Designing a minibinder for a methionine-rich surface

Methionine, with its flexible, oily side chain, is the signature residue of this site on a DUF3617 domain-containing protein from an unclassified Erythrobacter. All structures and binding effects here are computed, not measured, and may be mistaken.

Target sequence: MKAWLIGGALSAALVIGGIASNAQIDPGDRPMAGQYRATTTFLSIDMPGAPPEMAGMMSQMMSNSITYCLTEAEIAEGYRAITDRSTRDAQDCTYERFDYSSGKIDAVIECRVDGQNMRMEMTGTGGATSSDITMTMIGDFGMGDGSMKLRSQHERIGECG

Starting 63-residue minibinder: MKDEYRELFEKAARKYILREVFKKYKKKASKNHNPFSIFRIFREAMKEYKEEIAEFLEELDRL

The predicted pose of the binder on its target:
Amino acid sequence: MKAWLIGGALSAALVIGGIASNAQIDPGDRPMAGQYRATTTFLSIDMPGAPPEMAGMMSQMMSNSITYCLTEAEIAEGYRAITDRSTRDAQDCTYERFDYSSGKIDAVIECRVDGQNMRMEMTGTGGATSSDITMTMIGDFGMGDGSMKLRSQHERIGECG
Amino acid sequence: MKDEYRELFEKAARKYILREVFKKYKKKASKNHNPFSIFRIFREAMKEYKEEIAEFLEELDRL
Repeated sequence: MKAWLIGGALSAALVIGGIASNAQIDPGDRPMAGQYRATTTFLSIDMPGAPPEMAGMMSQMMSNSITYCLTEAEIAEGYRAITDRSTRDAQDCTYERFDYSSGKIDAVIECRVDGQNMRMEMTGTGGATSSDITMTMIGDFGMGDGSMKLRSQHERIGECG
Repeated sequence: MKDEYRELFEKAARKYILREVFKKYKKKASKNHNPFSIFRIFREAMKEYKEEIAEFLEELDRL
């Protein structure tokens, strides 16, 4: 007799409380913490003020990789935890736009690098364990205004060690 | 020096100096993964190229 009354009361309380429906967190809003491999690849350069031979020489640049730890504290910023890593060697960075939805990244960052203004436009994809971002860097590369395109790929390879 | 020969010599020197400067900085850039560090390395390369060209032209004027 008592077991049936307890079961009914608990069911009614759970329905009235609605707790489970209000507590959901979207796990697609941020990358997982862990150890990552980041690979940066040179794609192209557009430097109208540069010597004509320069484009051919730059096209021979090679990609290279590093590893890093993405911490639990860092992922609290959501997907900016990944895009912010691109700004570590720049100053006074401000996001003009940051859009991340359905695994698509569309961001614009303006920074200063050694007293020079630099604009970085980012488009690509990002999930819980990987990202693939095309970065277009725009500014004065020393021969007047130009642009450089890079591909940034991050892949989670395990736990931080 | 005749203007025709100077122009040819200067053009050849610019191509050579550009190649030597970028050979050095390509090696530096291949060790970097941060886009702003790559941008900085490229600006340093352009600065060195301009300086080497200016020094070459000054020497050429002394001949």

The binder's first helix lies against target M54, M57 and M61. A connecting loop passes target N64, and the second helix runs from target D89 toward F141 and M143. Each candidate is made from the best design so far, and its substitutions carry forward only if predicted binding improves.

The first candidate is L18I/K31R, and the predicted verdict is neutral for binding. In the first helix, isoleucine keeps leucine's contacts with target M54 and M57 but loses P51. Binder K31 only grazes target N64, and arginine finds no lasting partner, so little seems to be at stake there.

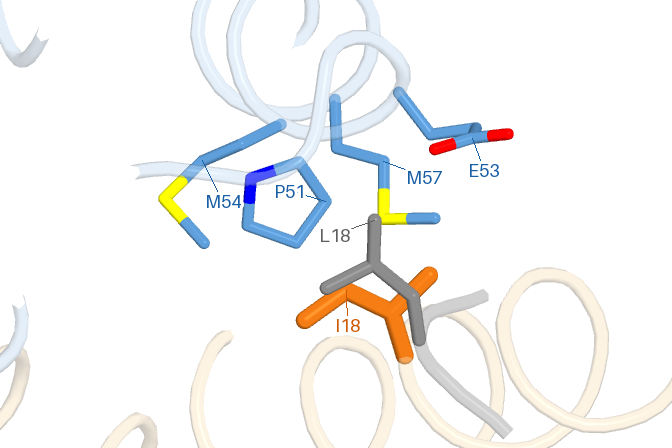
L18I near target P51, M54 and M57, with the old side chain gray, the new one orange and target residues blue. These views use one predicted model apiece and draw its polar contacts as dashes; the discussion ignores those that don't recur across predictions.

With F36I/F42A, predicted binding holds steady. Both second-helix rings give up considerable packing: I36 keeps target A90 and V113 but leaves M118, M120 and M137, while A42 reaches only target F141. New contacts from binder P35 and I38 to target L150 may compensate.

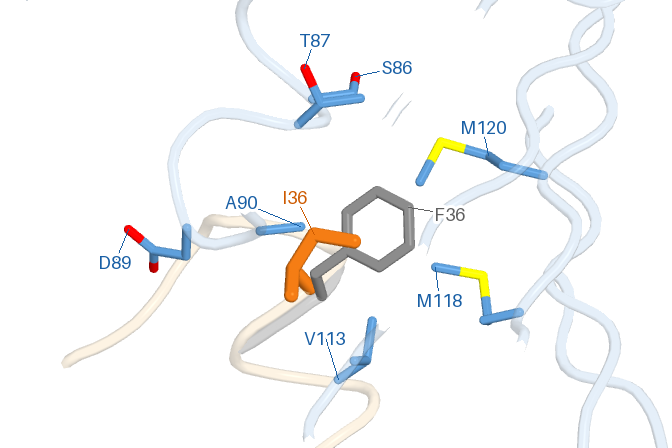
F36I near target A90, V113, M118 and M120.

Next is K26R/R40K/F42D, modelled as a looser binder than the starting design. Binder position 26 moves from target Q60 to M61. K40 lacks arginine's salt bridge to target D114 and its hydrogen bond to the D89 backbone. D42 puts a charge against oily target M58 and F141, which is plausibly costly, though the effects cannot be separated.

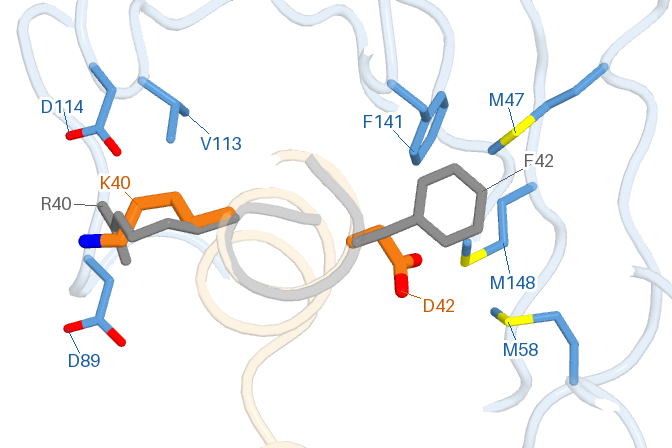
F42D and R40K near target M58, D89, D114 and F141.

Set against the starting design, S37N/F42G is predicted to bind more weakly. Early in the second helix, asparagine touches target D89 without serine's hydrogen bond. G42 only brushes target M61 and F141, and glycine also tends to destabilize helices. Either substitution could contribute.

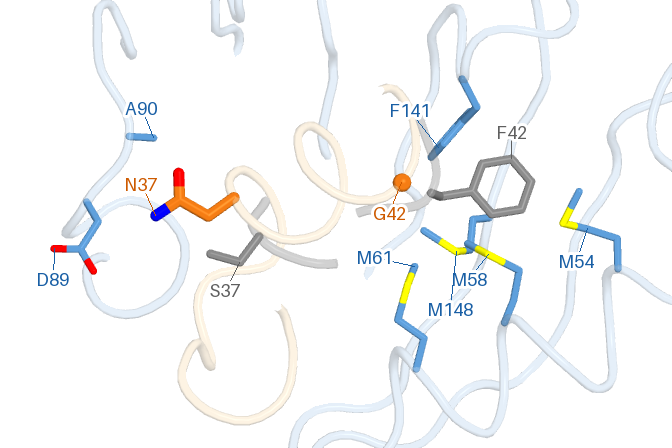
F42G and S37N near target M58, M61, D89 and F141.

The binder bearing R40E/F42A is expected to engage the target less tightly. E40 loses the bonds to target D89 and D114 and brings a negative charge toward these acidic residues, while A42 touches only target M58. Since F42A is tolerated alongside F36I, suspicion falls on the charge reversal or on the combination.

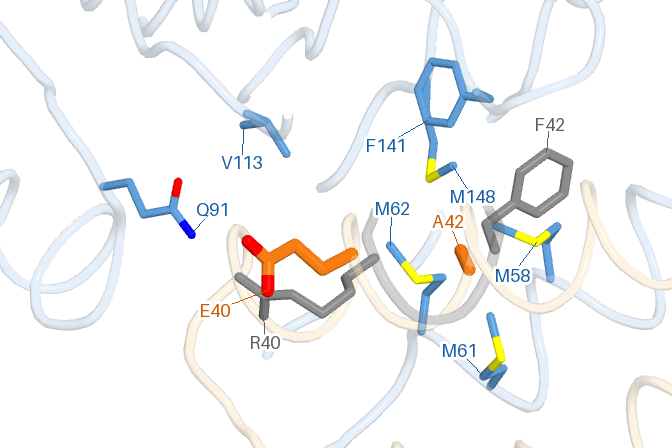
F42A and R40E near target M58, V113 and F141.

The F39Y/R40E candidate keeps its predicted affinity. E40 again loses arginine's bonds, but its neighbor Y39 still packs against target M118, M137 and F141 and adds a hydrogen bond to the D140 backbone. That bond, or the intact binder F42, may make the charge reversal affordable.

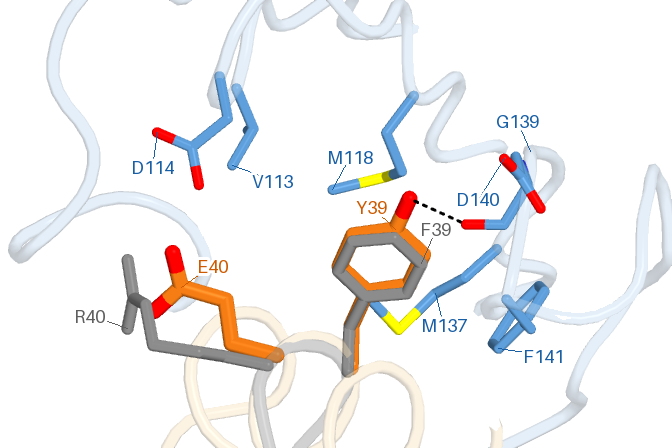
F39Y and R40E near target D114, M118, D140 and F141.

For A29M/H33M, the computed verdict is stabilizing, and this becomes the best design so far. Late in the first helix, M29 reaches target M58 as well as M61. In the loop, M33 gives up a backbone hydrogen bond to target T40 and lies against T40, T41, M61 and N64. Flexible nonpolar chains plausibly suit the target's methionines, though the credit belongs to the pair.

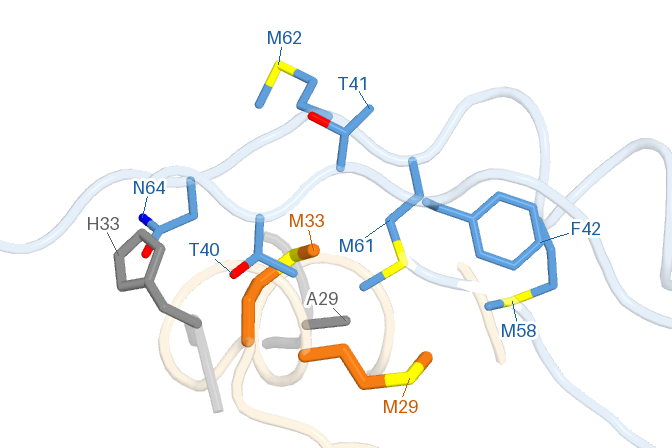
H33M and A29M near target T40, T41, M58, M61 and N64.

With K26R/R43H, predicted binding weakens. R26 settles against target M61. In the second helix, H43 hydrogen-bonds to target Q116 but loses arginine's salt bridge and backbone hydrogen bond with D140, perhaps because histidine is shorter and mostly uncharged. Binder M29 and M33 also lose some packing.

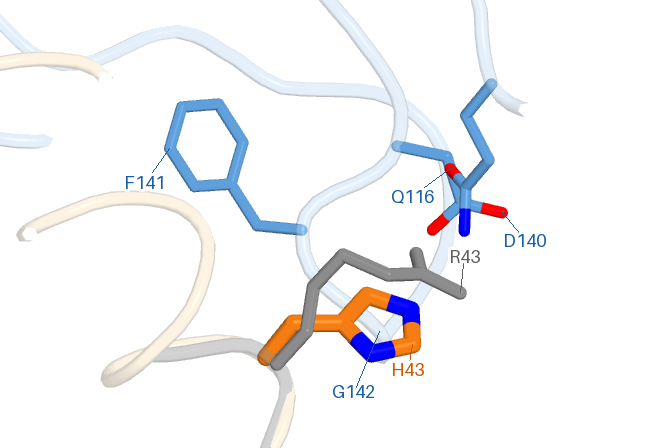
R43H near target Q116, D140, F141 and G142.

The candidate now is P35I/M46Q, modelled as a far looser binder than the best design so far. At the start of the second helix, I35 loses target M135 but gains a backbone hydrogen bond to S86. Polar Q46 keeps target M143 while losing M54 and G142. Removing proline's rigidity or placing an amide among methionines may matter, but the contacts alone do not explain so large a drop.

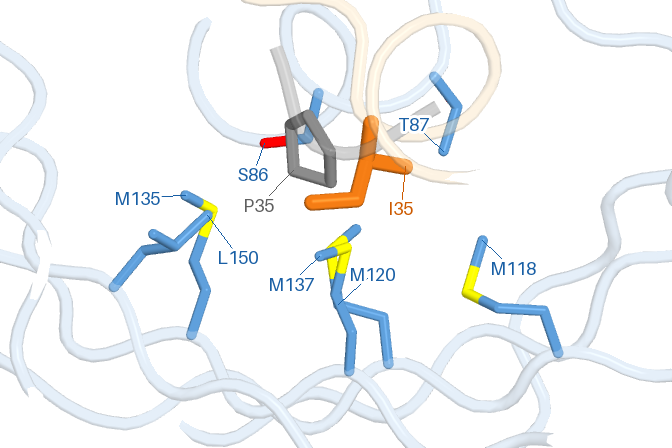
P35I near target S86, M120, M135, M137 and L150.

Compared with the best design so far, S30N/F42I is predicted to bind about the same. Binder position 30 bonds to target N64 through its backbone, which asparagine preserves. I42 covers less surface than phenylalanine but keeps target M58, F141 and M148, apparently enough nonpolar contact here.

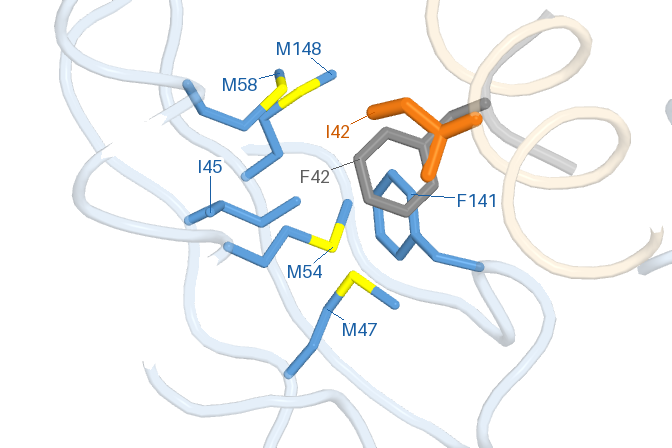
F42I near target M54, M58, F141 and M148.

The binder bearing M29G/P35I/M46A is expected to hold the target less tightly. G29 gives up target M58 and M61, and A46 no longer reaches target M54. I35 retains most of proline's partners, so any cost there may lie in backbone shape. Positions 35 and 46 again change together, leaving their roles entangled.

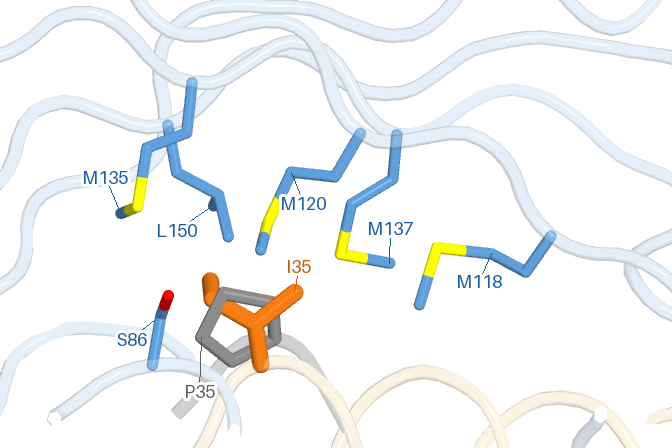
P35I near target S86, M120, M135 and M137.

The F36I/F39Y candidate retains its computed affinity. I36 adds target T87 and D89 to the existing contacts with A90 and V113. Y39 hydrogen-bonds to the target D140 backbone but loses Q116 and G139. With some methionine packing lost elsewhere, gains and losses seem to cancel.

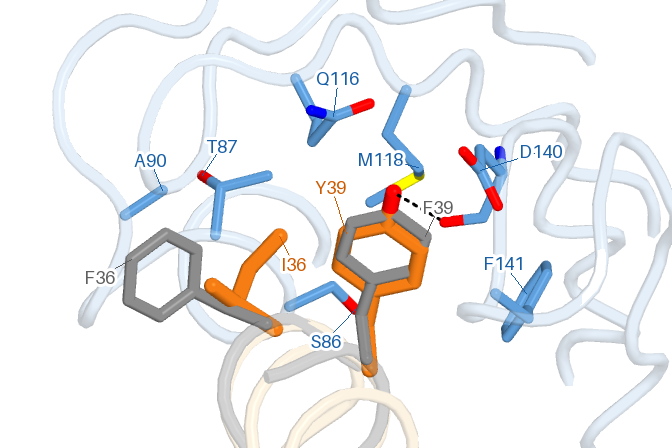
F39Y and F36I near target T87, A90, M118, D140 and F141.

For F39Y/R43K, the predicted verdict is neutral. K43 keeps only target F141, losing arginine's bonds to D140, while Y39 bonds to that residue's backbone. Tyrosine may be covering the loss, or lysine's positive charge may suffice near the aspartate.

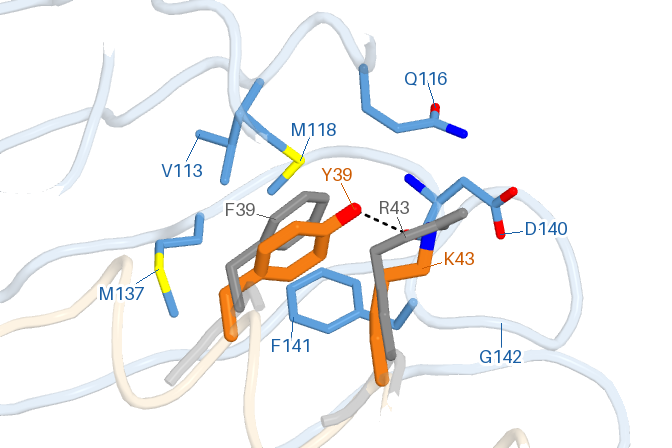
F39Y and R43K near target Q116, D140 and F141.

With F36Y/M46I, predicted binding improves, and both substitutions join A29M/H33M in the best design so far. Y36 adds target D89 to A90 and V113, a partly polar patch that may suit tyrosine. I46 loses target M54 but stays nonpolar against G142 and M143. Elsewhere, binder K26 gains a hydrogen bond to the target M57 backbone and binder Y49 meets target M143, so the benefit could be partly indirect.

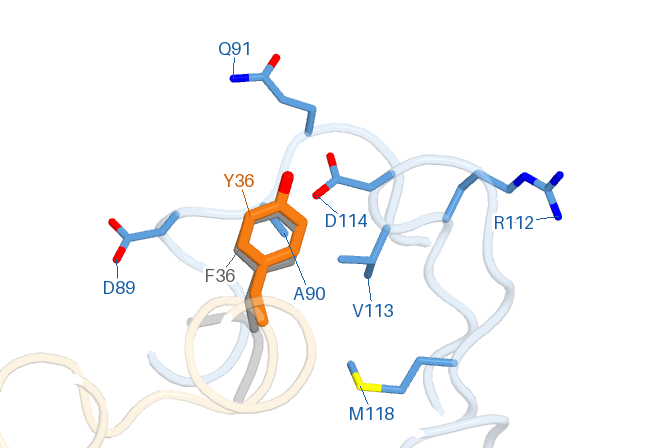
F36Y near target D89, A90 and V113.

Next comes Y36G/F39Y/Y49F, modelled as about as tight a binder as the best design so far. G36 only skims the surface its ring covered, Y39 adds its hydrogen bond to the target D140 backbone, and F49, farther along the second helix, reaches target P51 as well as M143. Binder loop residues N32 and N34 pick up target D89, possibly offsetting the missing ring.

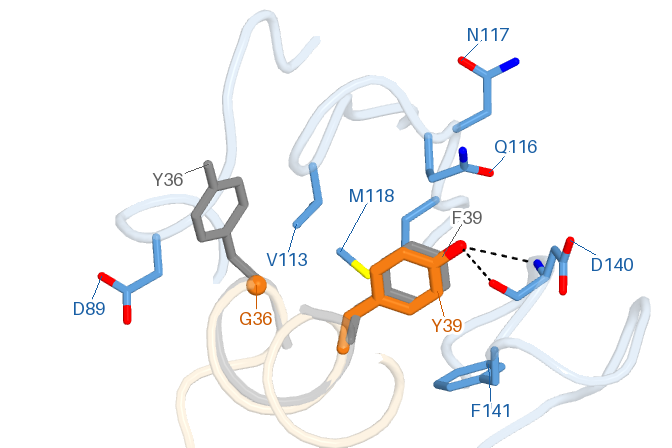
F39Y and Y36G near target D89, V113, M118 and D140.

Against the best design so far, M29Y/S30Y/R43N is predicted to bind more weakly. Y29 makes no stable contact where methionine met target M58 and M61, and Y30 loses the backbone hydrogen bond to target N64, suggesting that the bulky rings fit poorly. N43 hydrogen-bonds to target Q116 and the D140 backbone but cannot form arginine's salt bridge.

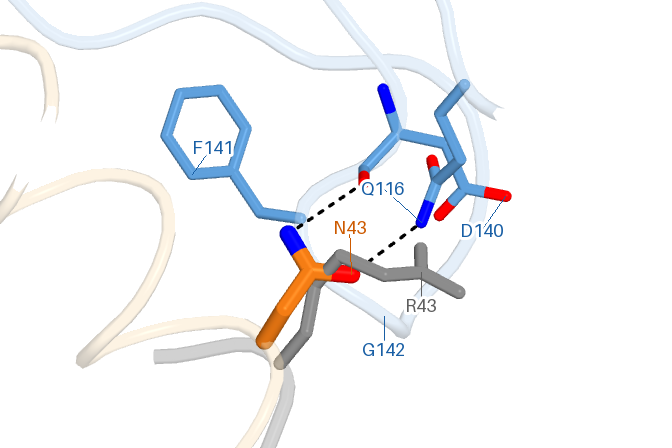
R43N near target Q116, D140 and F141.

The binder bearing L18A/F22A/Y36G is expected to engage the target more tightly, and its substitutions are kept. The binder shifts on the surface: A18 now touches target E53 and M57 instead of P51 and M57, and A22 moves from target M54 and M58 to M57 and Q60. G36 trades ring packing for a backbone-to-backbone hydrogen bond with target R88. Binder V21, Y25 and M29 gain target M57, M61 and M62, respectively. Smaller side chains may let the helices reseat, but no single substitution can claim the gain.

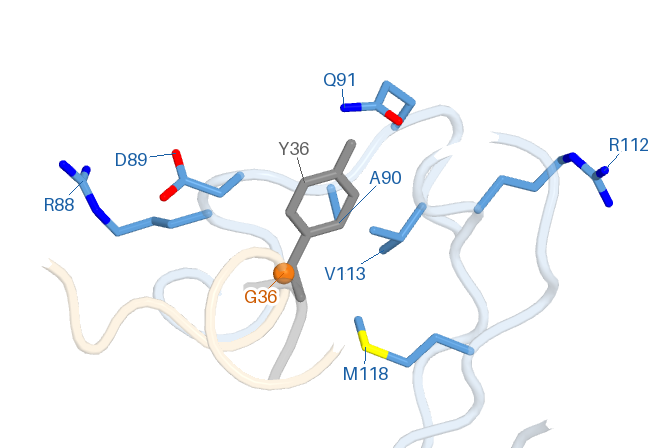
Y36G near target R88, D89, A90 and V113.

That candidate is the best overall. It carries L18A/F22A/A29M/H33M/F36G/M46I relative to the starting design and is predicted to bind far better, with a confidently modelled interface.

Final sequence: MKDEYRELFEKAARKYIAREVAKKYKKKMSKNMNPGSIFRIFREAIKEYKEEIAEFLEELDRL

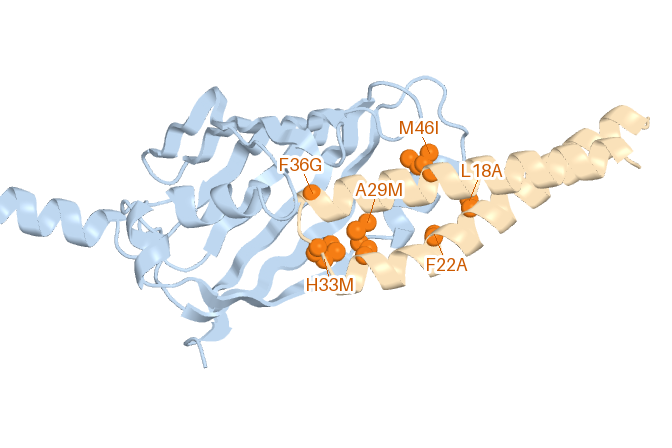
The whole final complex, with the target pale blue, the binder pale orange and side chains that differ from the start as orange spheres.

The predictions favor a binder that spreads nonpolar side chains across the target's methionines and around its F141. Binder M29, M33 and I38 meet target M62, while binder F39, F42 and I46 surround target F141. Position 39 accepts tyrosine and position 42 isoleucine. Bigger is not always better: alanines at 18 and 22 with glycine at 36 are favored as a set, accompanied by a shifted pose.

Around that core, the favored design answers the target's acidic residues with polar and positive groups. Binder N32, N34 and S37 hydrogen-bond to target D89, binder R14 and R40 pair with target E53 and D114, and binder position 43 appears to prefer arginine or lysine near target D140.

The cautions all come from combined substitutions. On the binder, the predictions argue against aspartate or glycine at 42, glycine or tyrosine at 29, histidine or asparagine at 43, and replacing P35 while making 46 polar or small. They also discourage weakening positions 40 and 42 together, even though each loss is tolerated in another combination.